# A helical minibinder for an OmpR/PhoB-type domain

The site on this bacterial OmpR/PhoB-type domain-containing protein mixes aromatic and aliphatic side chains with charged and polar ones. A binder has to cover the greasy patches without stranding polar groups away from water. The starting design, a 63-residue minibinder, meets it with two helices and their connecting loop.

Target: MQGETVFRSGSLEVNFPSHVVKVNGCEIHLTATEYAILKLLIKHVGKVVTQRQILKEVWGPNAVEQTQYLRVYLGQLRKKIEPSDSPQKLIITEPRVGYRLLMVEP

Starting binder: QNEIKDTIEPLGIAAYSIIRALINGPGSDEDEEDEETWLKSLRFIIRQFMKLLIKLIKLLASQ

Co-folded model of the target and the binder:
Amino acid sequence: MQGETVFRSGSLEVNFPSHVVKVNGCEIHLTATEYAILKLLIKHVGKVVTQRQILKEVWGPNAVEQTQYLRVYLGQLRKKIEPSDSPQKLIITEPRVGYRLLMVEP
Amino acid sequence: QNEIKDTIEPLGIAAYSIIRALINGPGSDEDEEDEETWLKSLRFIIRQFMKLLIKLIKLLASQ
Repeated sequence: MQGETVFRSGSLEVNFPSHVVKVNGCEIHLTATEYAILKLLIKHVGKVVTQRQILKEVWGPNAVEQTQYLRVYLGQLRKKIEPSDSPQKLIITEPRVGYRLLMVEP
Repeated sequence: QNEIKDTIEPLGIAAYSIIRALINGPGSDEDEEDEETWLKSLRFIIRQFMKLLIKLIKLLASQ
């Protein structure tokens, strides 16, 4: 049981063993799909994860062209982890390439 | 009950995505010549919707 068990970036905290996600200290609920997307972005924090990679990992190889569907999901995920009362962006869209999770200090 | 909520939310996302695809049509993407790609995407989203709907029905039936 070594290595990172809790991820933190800005107001976001993710406890991997418990699947608990907190924003500003308050537990929030992510669906299984939202959690899978977030977990993949955390694994590559600071780096762009391509649309194709996210789609393949989350929905499988036959979904790799479903970029509009992914965009809707990323919108929902942002809504949950970047609340409207915080101007801090955590997920950056790299147009036509993919998405990147920032490492942000609290 | 979290499992029901966890099915309803993605069901709503799939429904919304279908509606957007229908409203925007095949020319709304980068390439209007991609009607076949638009149709493939619409079919995929409809399959996701149907899978989630069936899951929801089974969850409600098990109440």

All structures and binding effects described here are computer predictions, not laboratory measurements.

## Helix 1 and its neighbours

E9->P replaces a binder glutamate that rests against target T31 and forms a salt bridge with target K80, close to the like charge of target E34. The variant scores far below the starting design. No reliable pose emerges, plausibly because proline both removes the salt bridge and disrupts the helix.

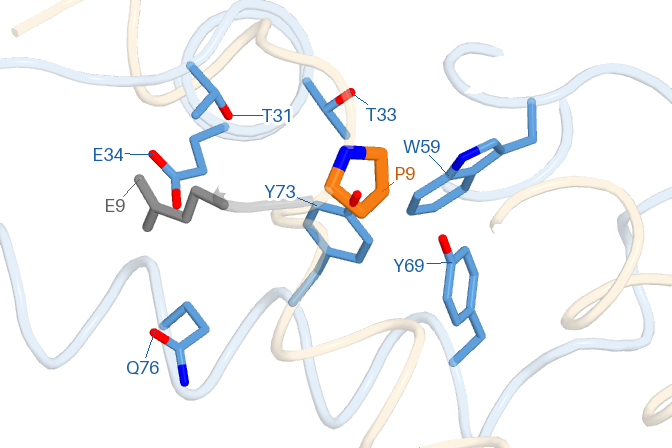
E9->P, laid onto the earlier design's pose near target T31, E34 and Y73, with the old side chain gray, the new one orange and target residues blue. Here and below, any dashes link polar atoms that lie close in one sampled model; the discussion ignores those that don't recur across predictions.

P10->S changes a proline that only grazes target T31 and Y73. It is predicted to be helpful and becomes the running best. Serine makes the same marginal contacts, so the gain may come from restoring a backbone hydrogen-bond donor within the helix.

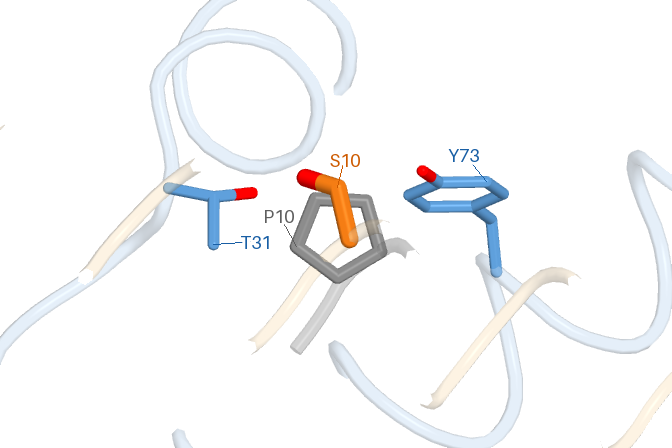
P10->S beside target T31 and Y73.

I13->S + R20->K + E32->K alters an isoleucine lying against target Y73 and Q76, an arginine brushing target V72, and a loop glutamate touching target Q68. The combination scores far below the running best. S13 keeps Y73 and hydrogen-bonds to Q76, and K20 still brushes V72, but K32 has no steady partner and binder D29 loses Q68. Reduced hydrophobic cover or a disturbed loop could each be responsible.

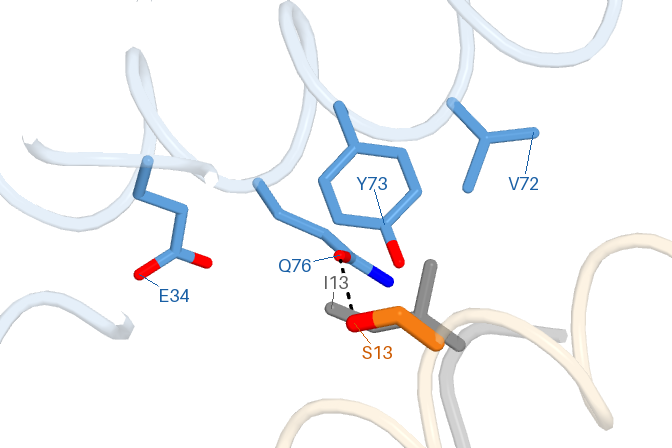
I13->S among target E34, V72, Y73 and Q76.

E9->A + E32->Y + S41->N replaces the glutamate bridging to target K80, the glutamate against target Q68, and a helix 2 serine hydrogen-bonded to target Q66. This is predicted to be very harmful. Y32 and N41 pack and hydrogen-bond with Q68 and Q66 respectively, but A9 makes no lasting contact and binder D29 again lets go of Q68. The losses may outweigh the gains, though no single replacement can be blamed.

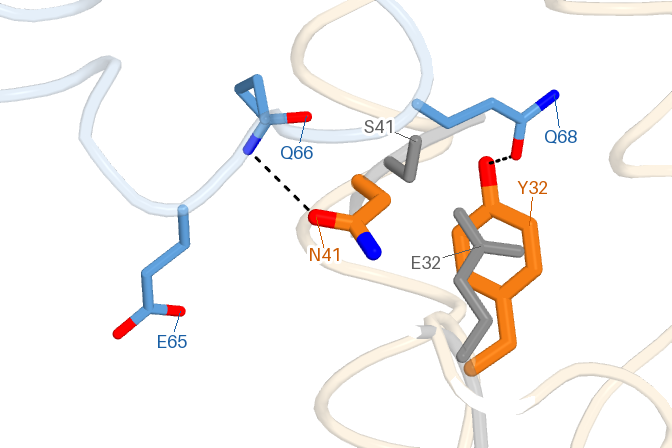
E32->Y and S41->N near target E65, Q66 and Q68.

N2->R lengthens a residue at the start of helix 1 that hardly reaches target H29. It scores above the running best and is carried forward. Arginine lies against the histidine, probably extending the interface enough to offset binder D29's lost packing with target Q68.

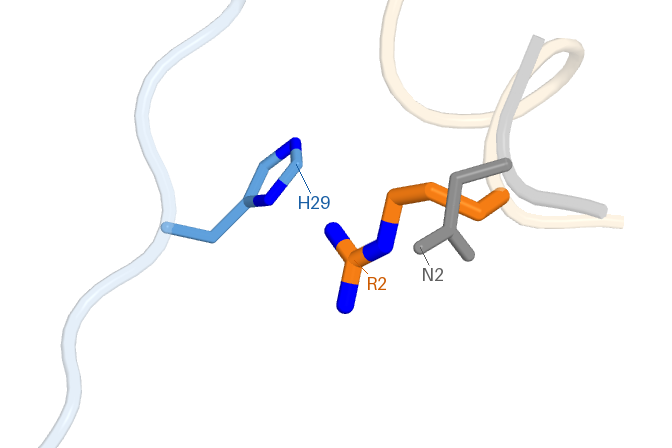
N2->R next to target H29.

## The face toward target Y69 and Y73

A14->P replaces an alanine in faint contact with target Y69. The prediction is that this is harmful. Proline packs against the ring, but binder D31 loses its hydrogen bond to target T67. A distortion in mid-helix is a likely cause.

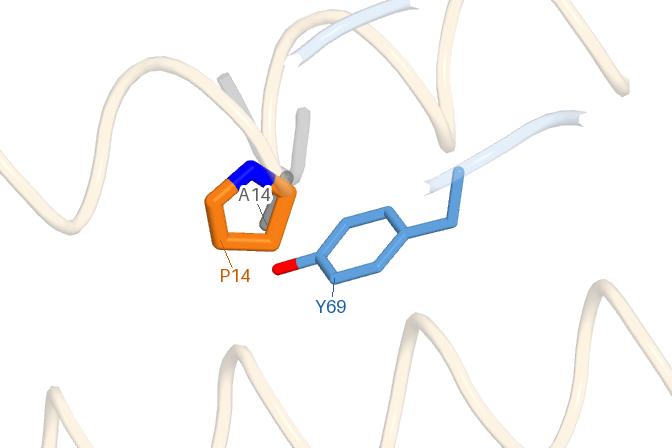
A14->P beside target Y69.

I13->V trims a methylene from the side chain against target Y73 and Q76. It is predicted to be harmless, with no gain, and is not kept. Valine holds Y73 and gives up Q76, suggesting that a smaller branched hydrophobe suffices.

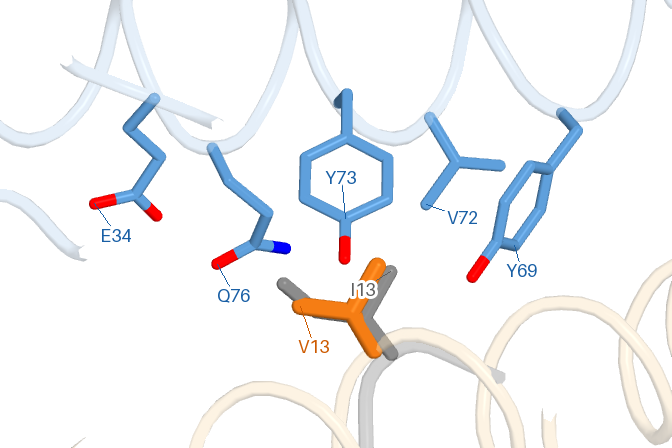
I13->V among target E34, Y69, V72, Y73 and Q76.

I13->V + D34->N + L52->H pairs that trim with changes in the binder's loop and helix 2, where neither old residue steadily touches the target. The variant scores above the running best, and all three replacements stay. V13 contacts both Y73 and Q76, N34 remains unengaged, and H52 skims target Y69 and Y73. Binder K40 also gains a salt bridge to target E65. Since valine alone changes little, the benefit probably involves N34, H52 or the combination.

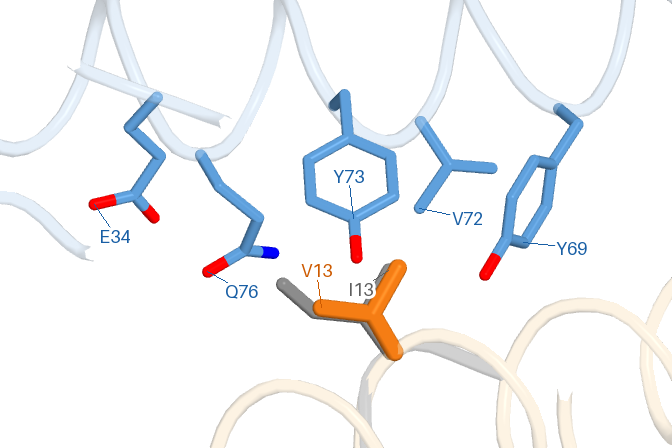
I13->V, from the triple replacement, near target Y69, V72, Y73 and Q76.

S17->D + E32->Y replaces a serine against target Y69 and the loop glutamate against target Q68. The pair falls far below the running best. D17 still meets Y69, while Y32 only grazes Q68. Binder D31 picks up Q68, and binder D29 loses a salt bridge to target R71. Burying a carboxylate beside an aromatic ring may be costly, but the loop change could also contribute.

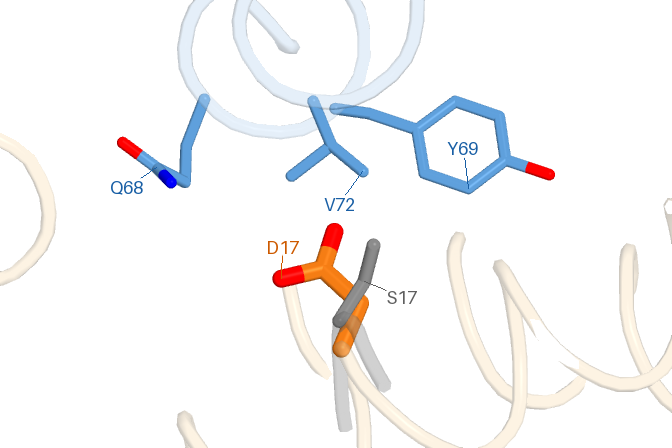
S17->D near target Q68, Y69 and V72.

## Where the helices flank target Q66 and Y69

E32->Y + S41->E + F44->V changes the binder's contacts with target Q68 and Q66, along with a phenylalanine nestled among target W59, A63, Q66 and Y69. A large harmful effect is predicted. The variant has no dependable pose from which to read contacts. Valine is probably too small to fill the phenylalanine's place, although E41 adds charge near target E65, and Y32 also appears in other low-scoring variants.

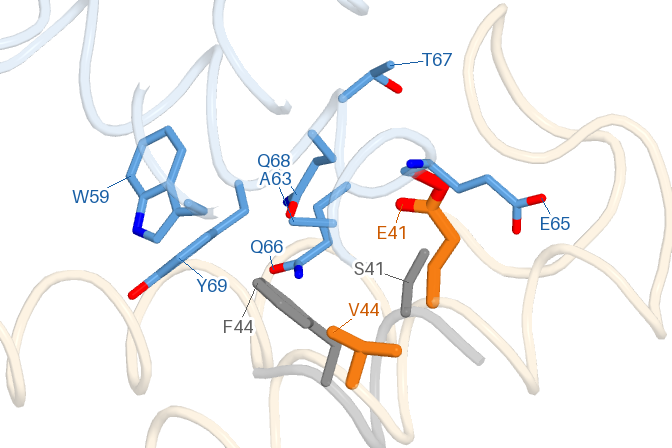
F44->V and S41->E near target W59, A63, E65, Q66 and Y69.

S17->L puts a larger hydrophobe in place of the serine against target Y69. It scores below the running best. Leucine reaches target V72 as well as Y69, and binder R20 gains a hydrogen bond to target Q68. However, binder I45 loses Y69 and binder E9 loses target T31, so the added bulk may shift how the helices sit.

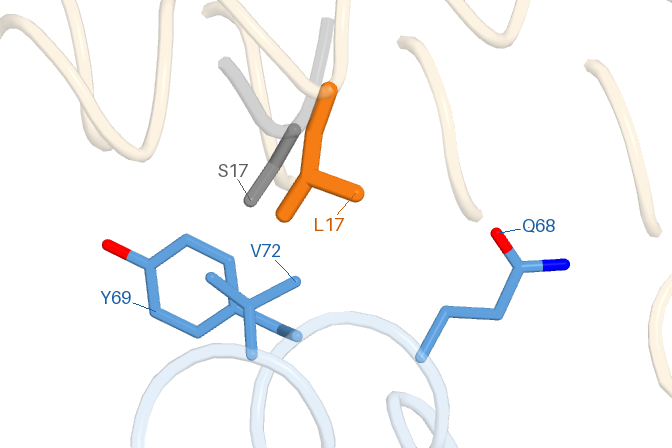
S17->L near target Q68, Y69 and V72.

A14->Q enlarges the alanine that just reaches target Y69. This replacement is predicted to be strongly harmful. Glutamine packs against Y69 and hydrogen-bonds to it, so the contacts do not explain the drop. Taken with the proline result, it suggests that this position suits a small, helix-friendly residue.

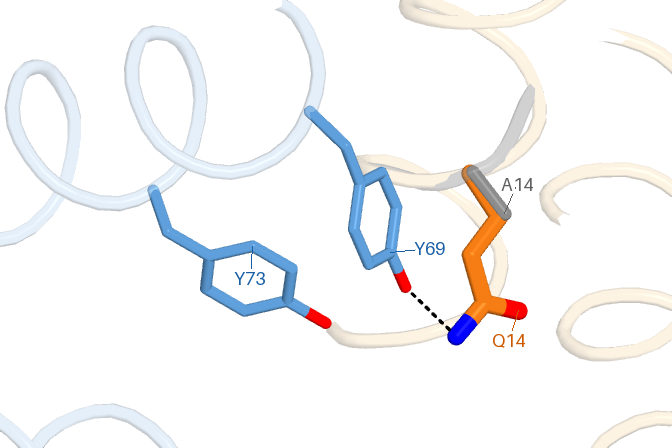
A14->Q beside target Y69 and Y73.

S17->L + I45->Y changes a residue on each helix, both of which touch target Y69. Together they score above the running best and are retained. L17 spans target Q68, Y69 and V72, Y45 lies against Y69, and binder V13 now reaches that ring too. The gain comes despite binder E9 losing target T31, and binder D29 and D31 losing salt bridges to target R71. Because L17 alone is harmful, Y45 makes the difference in this background, perhaps by preserving a contact that isoleucine cannot. Y45 is untested without L17.

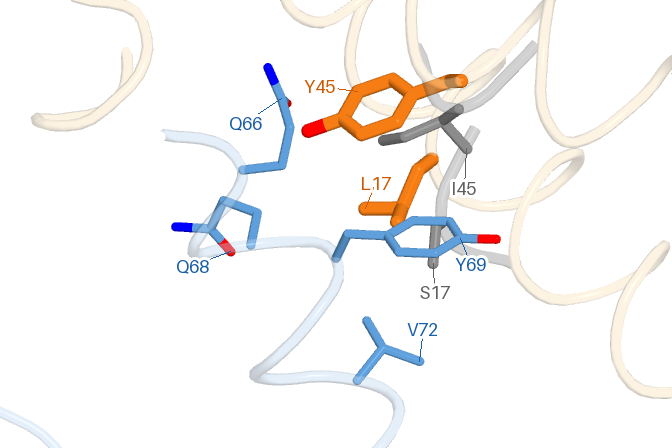
S17->L and I45->Y around target Q66, Q68, Y69 and V72.

## Helix 2 and the periphery

T37->S removes a methyl group from a helix 2 residue with no steady target contact. The variant scores level with the running best and is not adopted. Serine is equally unengaged, which probably explains the indifference.

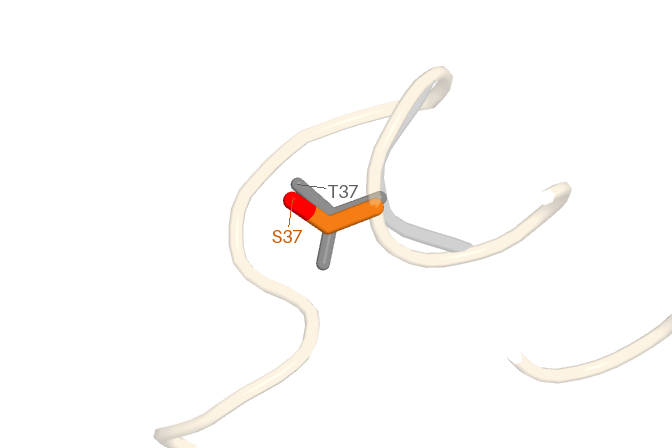
T37->S, with no target residue close enough to draw.

I19->T + R20->F + Q48->R alters an isoleucine without a steady target partner, an arginine now grazing target Q68, and a glutamine against target Y69. The set is predicted to be harmless but no improvement, and the running best stands. T19 and F20 are as detached as their predecessors, while R48 keeps the packing and adds a hydrogen bond to Y69.

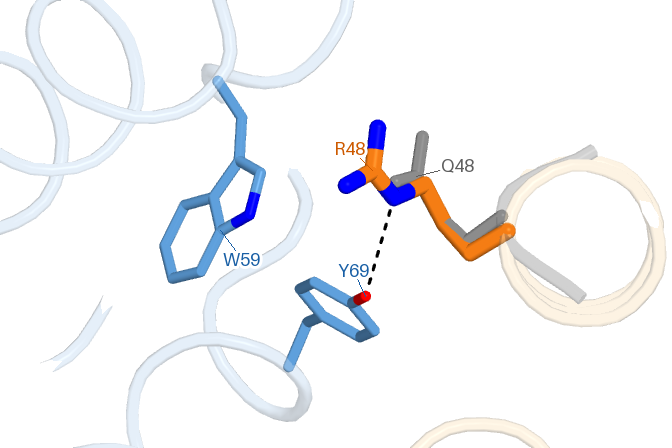
Q48->R, from the triple replacement, near target W59 and Y69.

Q48->R + S62->A changes the same glutamine against target Y69 and a serine near the binder's C terminus with no lasting target contact. The predicted effect is neutral, and neither is kept. R48 again packs and hydrogen-bonds with Y69, A62 stays unengaged, and binder R2 gains a hydrogen bond to target H29. These bonds may merely replace ones otherwise made with water.

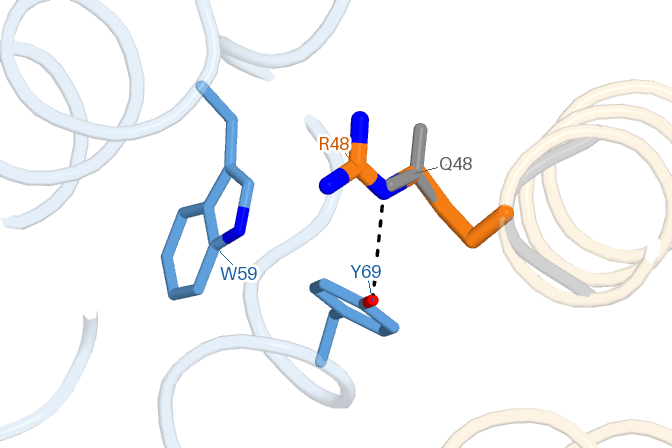
Q48->R, from the double replacement, near target W59 and Y69.

## What the target wants

The best design carries N2->R + P10->S + I13->V + S17->L + D34->N + I45->Y + L52->H. It scores far above the start, and its interface is predicted with confidence.

Final binder: QREIKDTIESLGVAAYLIIRALINGPGSDEDEENEETWLKSLRFYIRQFMKHLIKLIKLLASQ

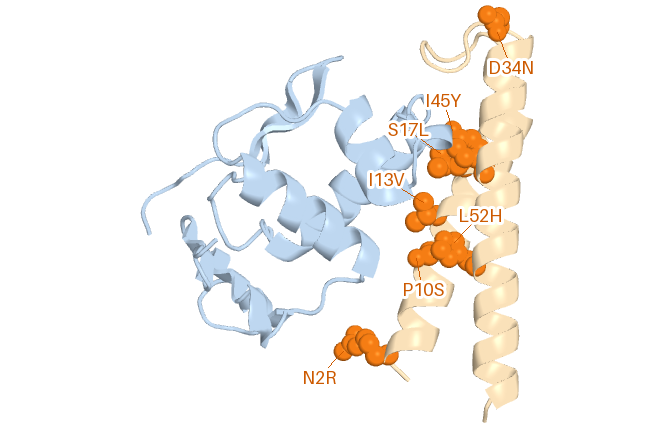
The final complex, with the target pale blue, the binder pale orange and side chains that differ from the start as orange spheres.

The predictions favor a largely hydrophobic cover over target Y69, V72 and Y73. On the binder, this means a branched aliphatic residue at 13, Y16 against target V72, and leucine at 17 when accompanied by tyrosine at 45. F44 covers target A63, Q66 and Y69 and seems worth keeping aromatic, though it is only replaced in combination. Position 48 accepts glutamine or arginine.

Around this centre, the models favor a polar rim. Binder R2 and D6 engage target H29, binder D31 and S41 hydrogen-bond to target T67 and Q66, and binder E30 and K40 form salt bridges with target R96 and E65.

The predictions argue against proline in helix 1, a larger residue at 14, and leucine at 17 on its own. Serine at 13 and aspartate at 17 are suspect but never tested alone. Every variant replacing binder E9 or E32 scores far lower, so both are best left in place, although neither side chain's role is isolated and E9's early salt bridge is absent from the final model. An extra hydrogen bond does not by itself signal better predicted binding.